Design review of a nanobody against a C-type lysozyme inhibitor domain-containing protein

Target, a C-type lysozyme inhibitor domain-containing protein from Gammaproteobacteria: MKHAKLFLLGAGALTLLSGCELGAGKLGVTGGDSVTYLCEQNKKVQVRYFSLSDDSLNFIKLALPDGKDYTLPQAVSASGARYTDDHEVVWWNKGKEGFVEMRDQEGEWQSLYNACKEQ

Starting nanobody (numbered sequentially): QWQLVESGGGLVQAGGSLRLSCTASGFTFSDYDMGWYRQTAGNEREWVAFILAGGTKVYADSVKGRFTISRDNAKNTVYLQMNSLKPEDTAVYYCATAPADGSIFSQEGHYWGQGTPVTVSS

Structure prediction before any mutation:
């Protein structure tokens, strides 16, 4: 689905602009800048932070060093921001830091990539 | 004033166990992430374990499987159970918490206890 945003053409002075789909009657996605975190043992985790344009959902795309990728909604957290599918993976973030939890073979949550610091 | 007071350190043989305690005062303990760090002579403090306000526990790789962090919010106390101790675990152990808007792994702005020495003899 392509929605190149519209431009102000022909009216002089305007230049440019890709149109924006946000606002009028359409739900859009904002954000998307990628943040790279360096974790212990030289592991890198990449996170892209998104919101729906009506602020009804914050979510991320998480890319792990082993090649796995996830799309995770924000969930309730007592501290920091927590993004999880409640089944397989958690990304937890506070400030410029974070960690990843994953379930082990016994189904218990284990921290896998720790002390991750924004680069 | 915020205070953190560690106890439970001492001398122990390799393979042994110790339980450290840290009692907090001066802040709403249940709202804060709590952690243990350790420091050997000539080195910077390194993080050991954290327990988040929501109960999530995070361990450094060097202690995973041997150490357990826990908290009792009714007693304003965080614990570190240290099992299968090795001579490399010899250090001064510090209880810490970050400010509410601070990061847990970064040491900048943390509140610290006085430290409790642990010596593991071979």
């Amino acid at each position: 689905m392509k929605h190149a945003k519209l431009f102000l053409l022909g009216a002089g002075a305007l230049t440019l602009l890709s149109g924006c789909e946000l606002g009028a009657g359409k739900l859009g996605v904002t954000g998307g800048d990628s943040v790279t975190y360096l974790c212990e043992q030289n592991k890198k985790v990449q996170v892209r932070y998104f919101s729906l344009s009506d602020d009804s959902l914050n979510f991320i795309k998480l890319a792990l060093p082993d090649g796995k990728d996830y799309t995770l909604p924000q969930a309730v957290s007592a501290s920091g921001a927590r993004y999880t599918d409640d089944h397989e993976v958690v990304w937890w973030n506070k400030g410029k830091e974070g960690f990843v939890e994953m379930r082990d073979q016994e189904g218990e949550w284990q921290s896998l990539y720790n002390a991750c610091k924004e680069q | 004033q915020w205070q953190l007071v560690e106890s439970g350190g001492g001398l122990v043989q390799a393979g042994g166990s110790l339980r450290l305690s840290c009692t907090a005062s001066g802040f709403t303990f249940s709202d804060y992430d709590m952690g243990w760090y350790r420091q050997t002579a000539g080195n910077e403090r390194e993080w050991v374990a954290f327990i988040l306000a929501g109960g999530t526990k995070v361990y450094a790789d060097s202690v995973k499987g041997r150490f357990t962090i826990s908290r009792d919010n009714a007693k304003n106390t965080v614990y570190l159970q240290m099992n299968s101790l090795k001579p490399e675990d010899t250090a001064v152990y510090y209880c810490a918490t970050a400010p509410a808007d601070g990061s847990i792994f970064s040491q900048e702005g943390h509140y610290w206890g006085q430290g409790t020495p642990v010596t593991v003899s071979s």

All structures and binding effects described here were predicted by computation, and none was measured experimentally.

1. The nanobody mutations p.Val58Ala and p.Gly102Tyr were predicted to impair binding severely relative to the starting design, which served as the reference. In CDR2, Val58 had rested on target Phe99, while the backbone of CDR3 Gly102 hydrogen-bonded to target Lys94. The variant could not be placed reliably, so lost packing and crowding by tyrosine remained only possible explanations.

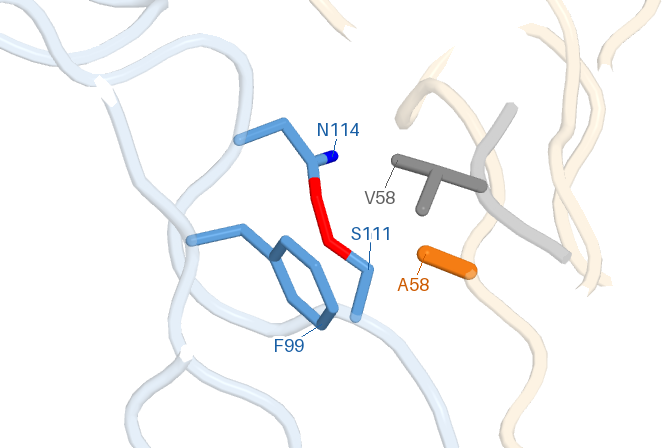
p.Val58Ala beside target Phe99, Ser111 and Asn114, with the old side chain gray, the new one orange and target residues blue. Throughout, dashed lines are the polar contacts of just the one model drawn; the discussion ignores those that don't recur across predictions.

2. Combining p.Asp33Asn and p.Leu52Val was computed to be highly unfavorable. Asp33 in CDR1 had formed a hydrogen bond to target Ser79 and a salt bridge with target Lys94, and Leu52 had lain against target Trp92 and Phe99. No dependable complex emerged; removing the charge or shortening the hydrophobic side chain could have been responsible.

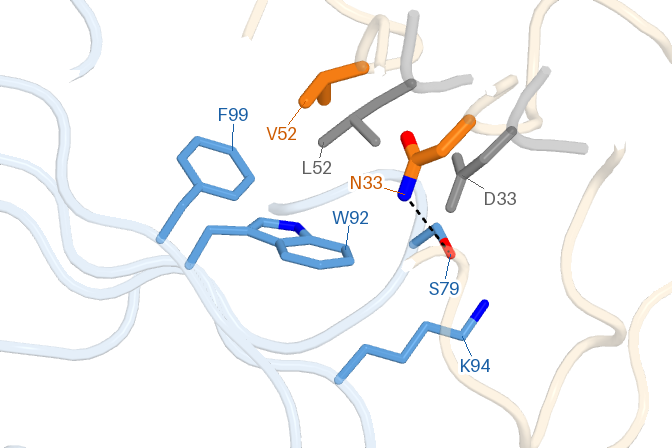
p.Asp33Asn and p.Leu52Val with target Ser79, Trp92, Lys94 and Phe99.

3. Together, p.Ala53Val, p.Gly102Ala and p.Ile104Pro were predicted to be neutral, leaving the reference unchanged. Val53 gained packing against target Ala78, and Pro104 still met target Trp92. That gain may have offset the loss of backbone hydrogen bonds to target Lys94 and Glu97, and of contact between framework Trp47 and target Glu40.

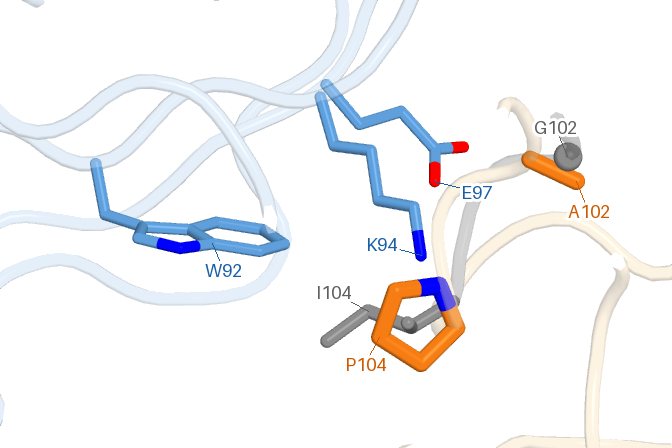
p.Ile104Pro and p.Gly102Ala with target Trp92, Lys94 and Glu97.

4. The CDR3 mutations p.Pro99Leu, p.Ala100Glu and p.Ser103Leu were predicted to improve binding, and this variant became the reference. Leu103 packed against target Glu97, which serine had only grazed, and nanobody Ser106 gained a hydrogen bond to the same residue. These gains perhaps outweighed the losses: target Lys94 gave up its bonds to nanobody positions 33 and 100, and nanobody Trp47 left target Glu40.

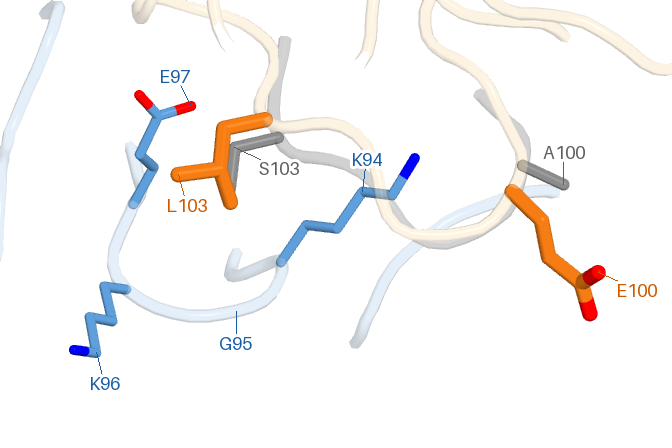
p.Ser103Leu and p.Ala100Glu beside target Lys94 through Glu97.

5. The pair p.Gly54Trp and p.Gly102Glu was predicted to be strongly deleterious. Gly54 had skimmed target Ala78, and the Gly102 backbone had bonded to target Lys94. Either glycine site may have lacked room for a large side chain, but there was no trustworthy structure to check.

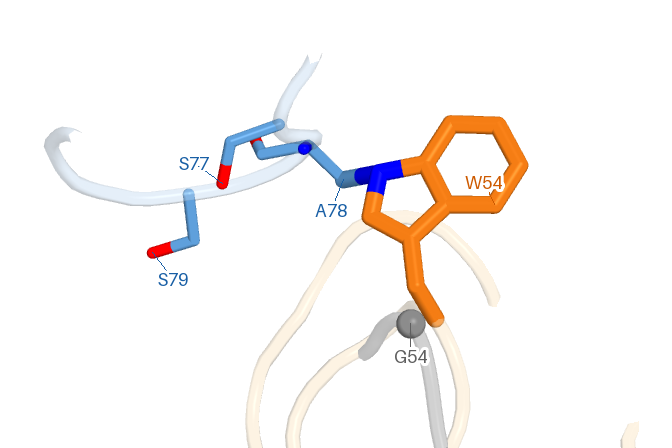
p.Gly54Trp near target Ser77, Ala78 and Ser79.

6. Introducing p.Ile104Pro and p.His110Leu was predicted to diminish binding. Proline, which has no backbone NH, lost isoleucine's hydrogen bond to target Glu97 and its packing against target Trp92. Target Lys94 exchanged its bond to nanobody Gly102 for contacts with Asp33 and Leu103, while position 110 made no stable contact. In neutral variant 3, proline had kept the Trp92 contact, suggesting that this packing mattered.

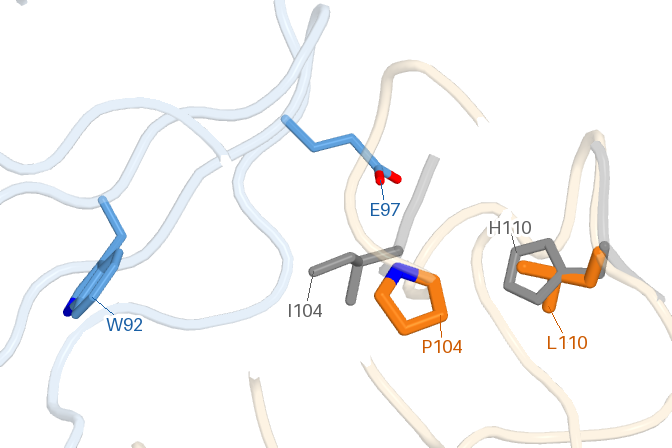
p.Ile104Pro and p.His110Leu with target Trp92 and Glu97.

7. A variant carrying p.Gly54Arg, p.Phe105Glu and p.Ser106His was predicted to be very harmful. Phe105 had covered target Glu97, Phe99 and Ala115, and Ser106 had hydrogen-bonded to that glutamate. No convincing placement was found. Replacing an aromatic ring with a negative charge beside an acidic residue was one plausible cause.

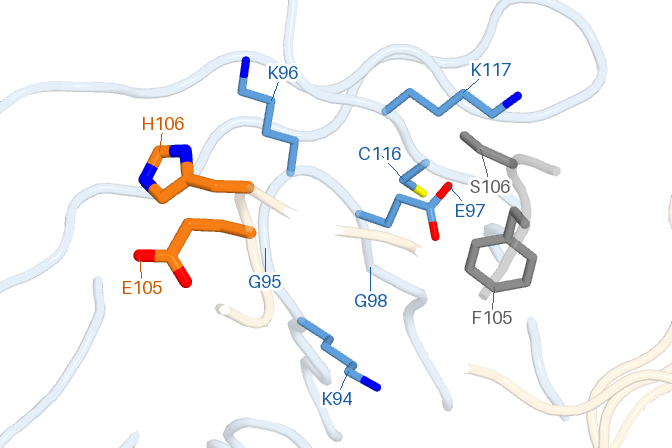
p.Phe105Glu and p.Ser106His, overlaid on the reference pose, near target Glu97, Gly98 and Lys117.

8. Pairing p.Leu52Phe with p.Gly102Glu was predicted to impair binding greatly. The binding orientation was uncertain. Phenylalanine may have been too bulky for leucine's place against target Trp92 and Phe99, although the glutamate, shared with variant 5, could also have explained the result.

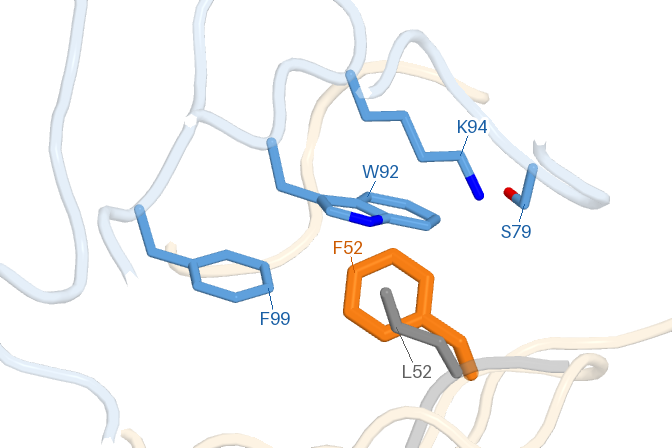
p.Leu52Phe among target Ser79, Trp92, Lys94 and Phe99.

9. The mutations p.Leu52Ile and p.Phe105Leu were computed to be strongly unfavorable. Both original residues had contacted target Phe99, and although both replacements were hydrophobic, no reliable complex resulted. This suggested that side-chain shape mattered at one or both sites.

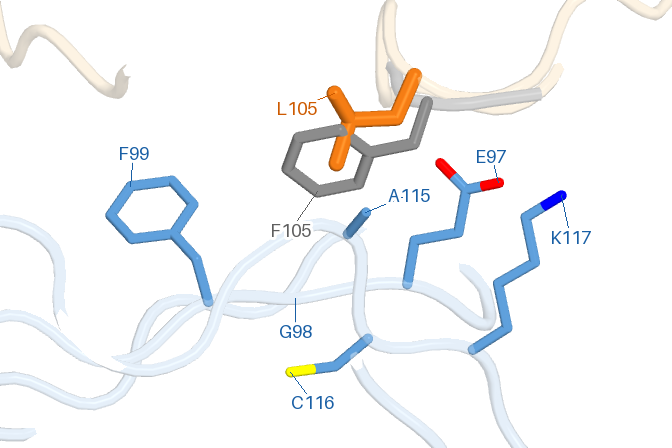
p.Phe105Leu with target Glu97, Phe99 and Ala115.

10. In CDR2, p.Ala53Gly with p.Gly54Lys was predicted to be deleterious. Gly53 lost alanine's light contact with target Ala78 and Ser79. Lys54 reached target Ala78, but nanobody Leu52 came away from target Phe99, apparently a poor exchange.

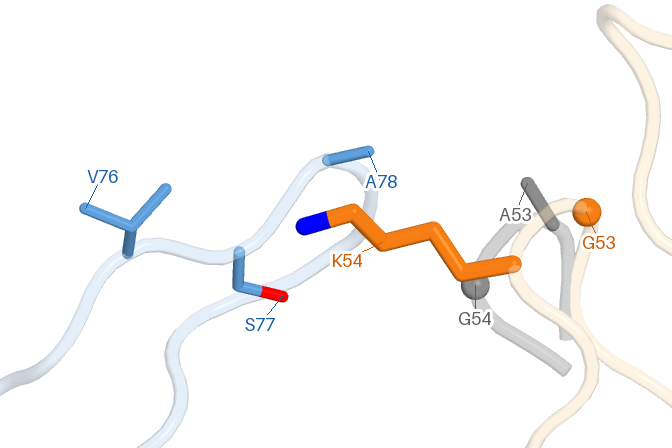
p.Gly54Lys and p.Ala53Gly beside target Val76, Ser77 and Ala78.

11. Combining p.Ala53Ile and p.Gln107Ser was predicted to boost binding, and both entered the reference. Ile53 settled against the target loop residues Ala78 and Ser79, which alanine had scarcely reached. Position 107 had no persistent contact before or after, so the larger hydrophobic side chain was the likelier contributor, though it was not tested alone.

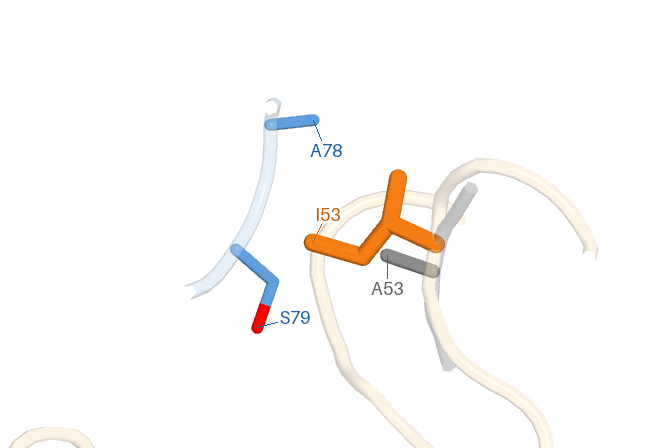
p.Ala53Ile beside target Ala78 and Ser79.

12. The pair p.Tyr59Phe and p.Phe105Glu was predicted to diminish binding sharply. Tyr59 had bonded to target Asn114 through its backbone, which phenylalanine could also do. The variant had no credible placement, but suspicion fell on removing the Phe105 ring from target Glu97, Gly98, Phe99 and Ala115.

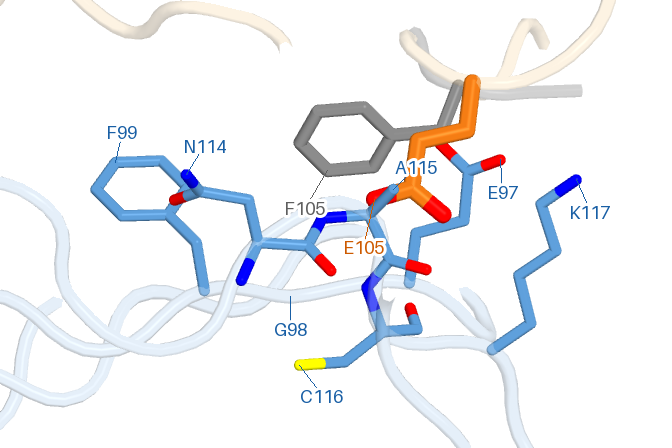
p.Phe105Glu, overlaid on the reference pose, near target Glu97, Phe99 and Ala115.

13. Together, p.Leu103Arg and p.Phe105Leu were predicted to be highly deleterious. Both original side chains had leaned on target Glu97. Arginine might have paired with that glutamate, yet no well-defined complex appeared. As in variant 9, leucine may have been an inadequate substitute for the flat aromatic ring.

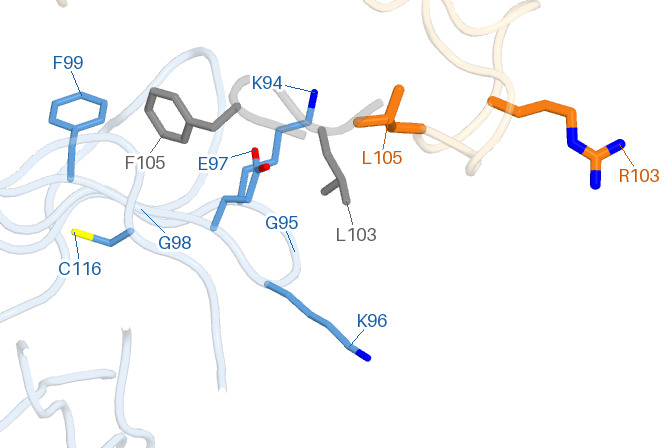
p.Phe105Leu and p.Leu103Arg, overlaid on the reference pose, near target Lys94 through Phe99.

14. Introducing p.Ala98Val and p.His110Leu was predicted to be beneficial, and the variant became the reference. Val98, like alanine, only brushed target Lys94, and position 110 still had no lasting contact. Nanobody Glu100 gained a backbone hydrogen bond to target Lys94. The mutated residues' own contacts did not explain the improvement, which may have reflected a shift in CDR3.

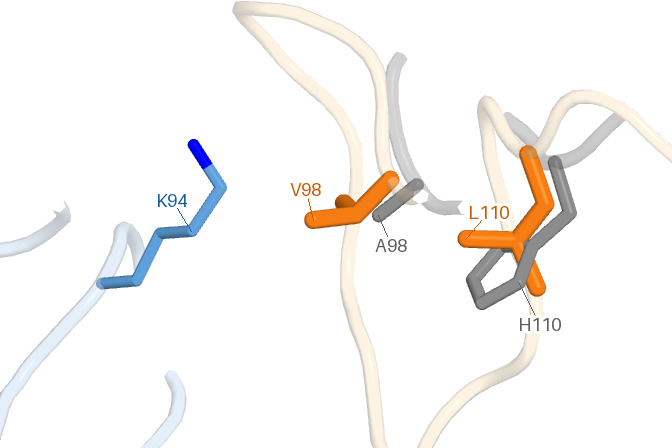
p.Ala98Val and p.His110Leu with target Lys94.

15. The mutations p.Ile53Leu and p.Gly102Ile were computed to be very unfavorable. Leu53 preserved packing against target Ala78, but Ile102 lost glycine's slight contact with target Lys94. Nanobody Glu100 and Ser106 also lost hydrogen bonds to target Lys94 and Glu97, respectively, suggesting that bulk at position 102 disturbed the loop.

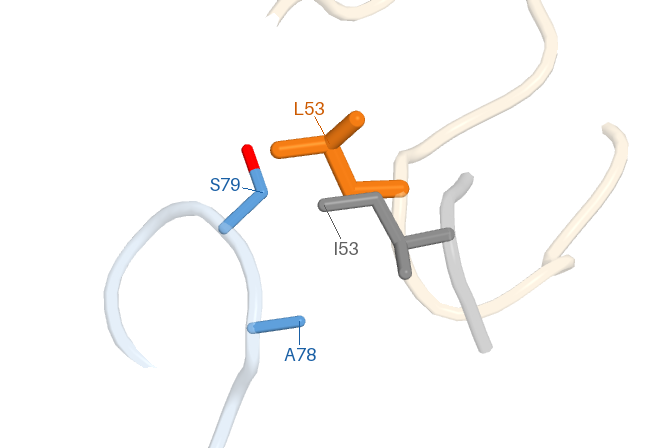
p.Ile53Leu beside target Ala78 and Ser79.

16. The reversions p.Ile53Ala and p.Leu103Ser were predicted to impair binding. Packing against target Ala78 and Glu97 dwindled to glancing contact. This supported the value of the larger side chains from variants 4 and 11 without separating their contributions.

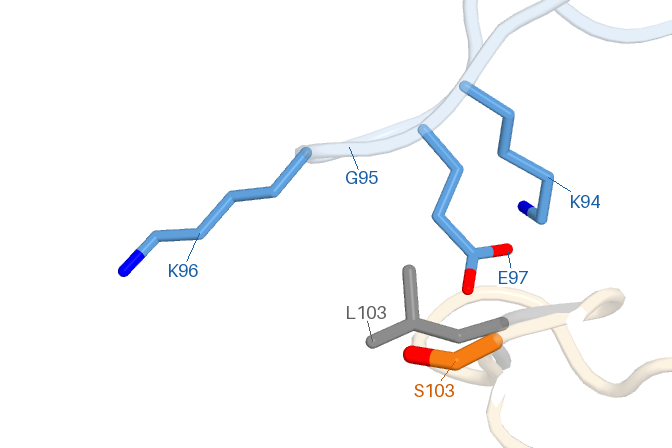
p.Leu103Ser beside target Lys94 through Glu97.

17. A variant with p.Leu52Met, p.Thr56Val and p.Ser106Met was predicted to be severely harmful. Met52 kept target Trp92 and reached Ser79 but left Phe99, against which nanobody Val56 still rested. Met106 packed against target Glu97 and Lys117 and retained its backbone bond, but lacked serine's side-chain hydrogen bond to Glu97. The new packing apparently could not make up for these losses.

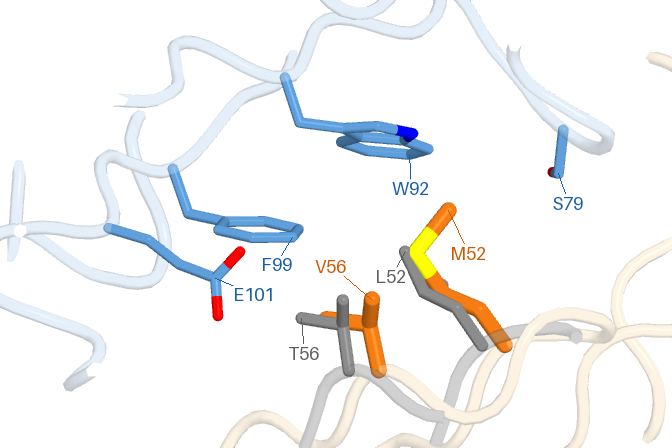
p.Leu52Met and p.Thr56Val with target Ser79, Trp92, Phe99 and Glu101.

18. Pairing p.Leu52Val with p.Thr56Lys was predicted to diminish binding greatly. Both positions lost contact with target Phe99, and nanobody Glu100 lost its backbone bond to target Lys94. Salt bridges formed from nanobody Lys56 to target Glu101 and from nanobody Asp33 to target Lys94, but seemed a poor replacement for covering the aromatic surface.

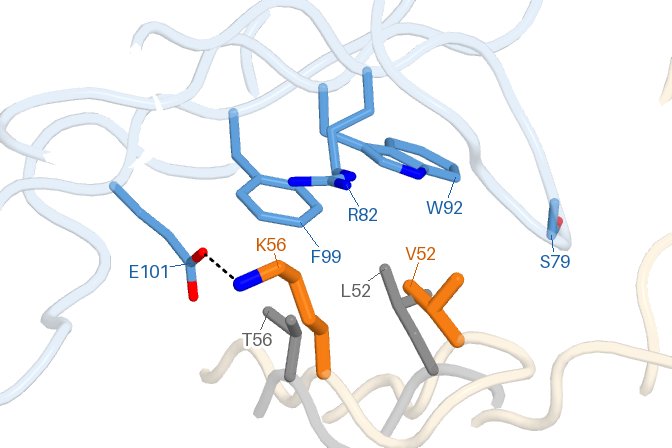
p.Leu52Val and p.Thr56Lys with target Trp92, Phe99 and Glu101.

Variant 14 was the best design overall, carrying p.Ala53Ile, p.Ala98Val, p.Pro99Leu, p.Ala100Glu, p.Ser103Leu, p.Gln107Ser and p.His110Leu. It was predicted to improve binding greatly over the start, with moderate confidence in its modelled interface.

Final nanobody: QWQLVESGGGLVQAGGSLRLSCTASGFTFSDYDMGWYRQTAGNEREWVAFILIGGTKVYADSVKGRFTISRDNAKNTVYLQMNSLKPEDTAVYYCATVLEDGLIFSSEGLYWGQGTPVTVSS

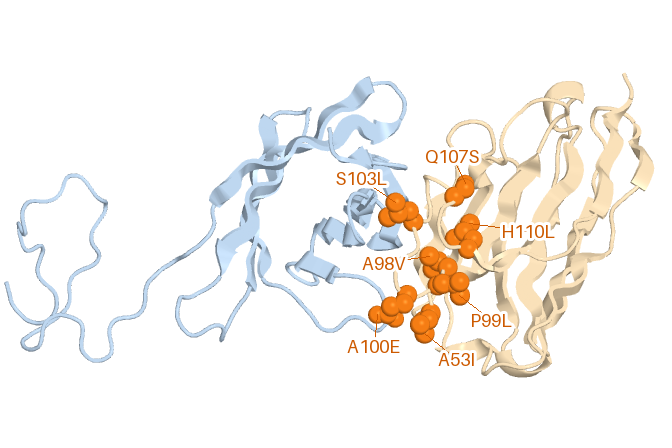
The final complex, with the target pale blue, the nanobody pale orange and side chains that differ from the start as orange spheres.

The predictions favored hydrophobic coverage of the target's strand residues Trp92 and Phe99. On the nanobody, that meant leucine at 52, isoleucine at 104 and phenylalanine at 105, supported by Thr56 and Val58. They also favored larger aliphatic side chains at 53 and 103, facing target Ala78 and Glu97. The backbone of nanobody residues 104 to 106 and the Ser106 hydroxyl bonded to target Glu97, and the Glu100 backbone to target Lys94. Nanobody Asp33, Trp47, Tyr59, Asp61 and Lys64 completed the interface, though their individual importance was not established.

The predictions argued against replacing nanobody Leu52 or Phe105, putting large residues in place of Gly54 or Gly102, and trading packing on target Phe99 for salt bridges. Alanine at 102 was tolerated in one combination. Because every variant carried several mutations, each of these preferences remained an inference.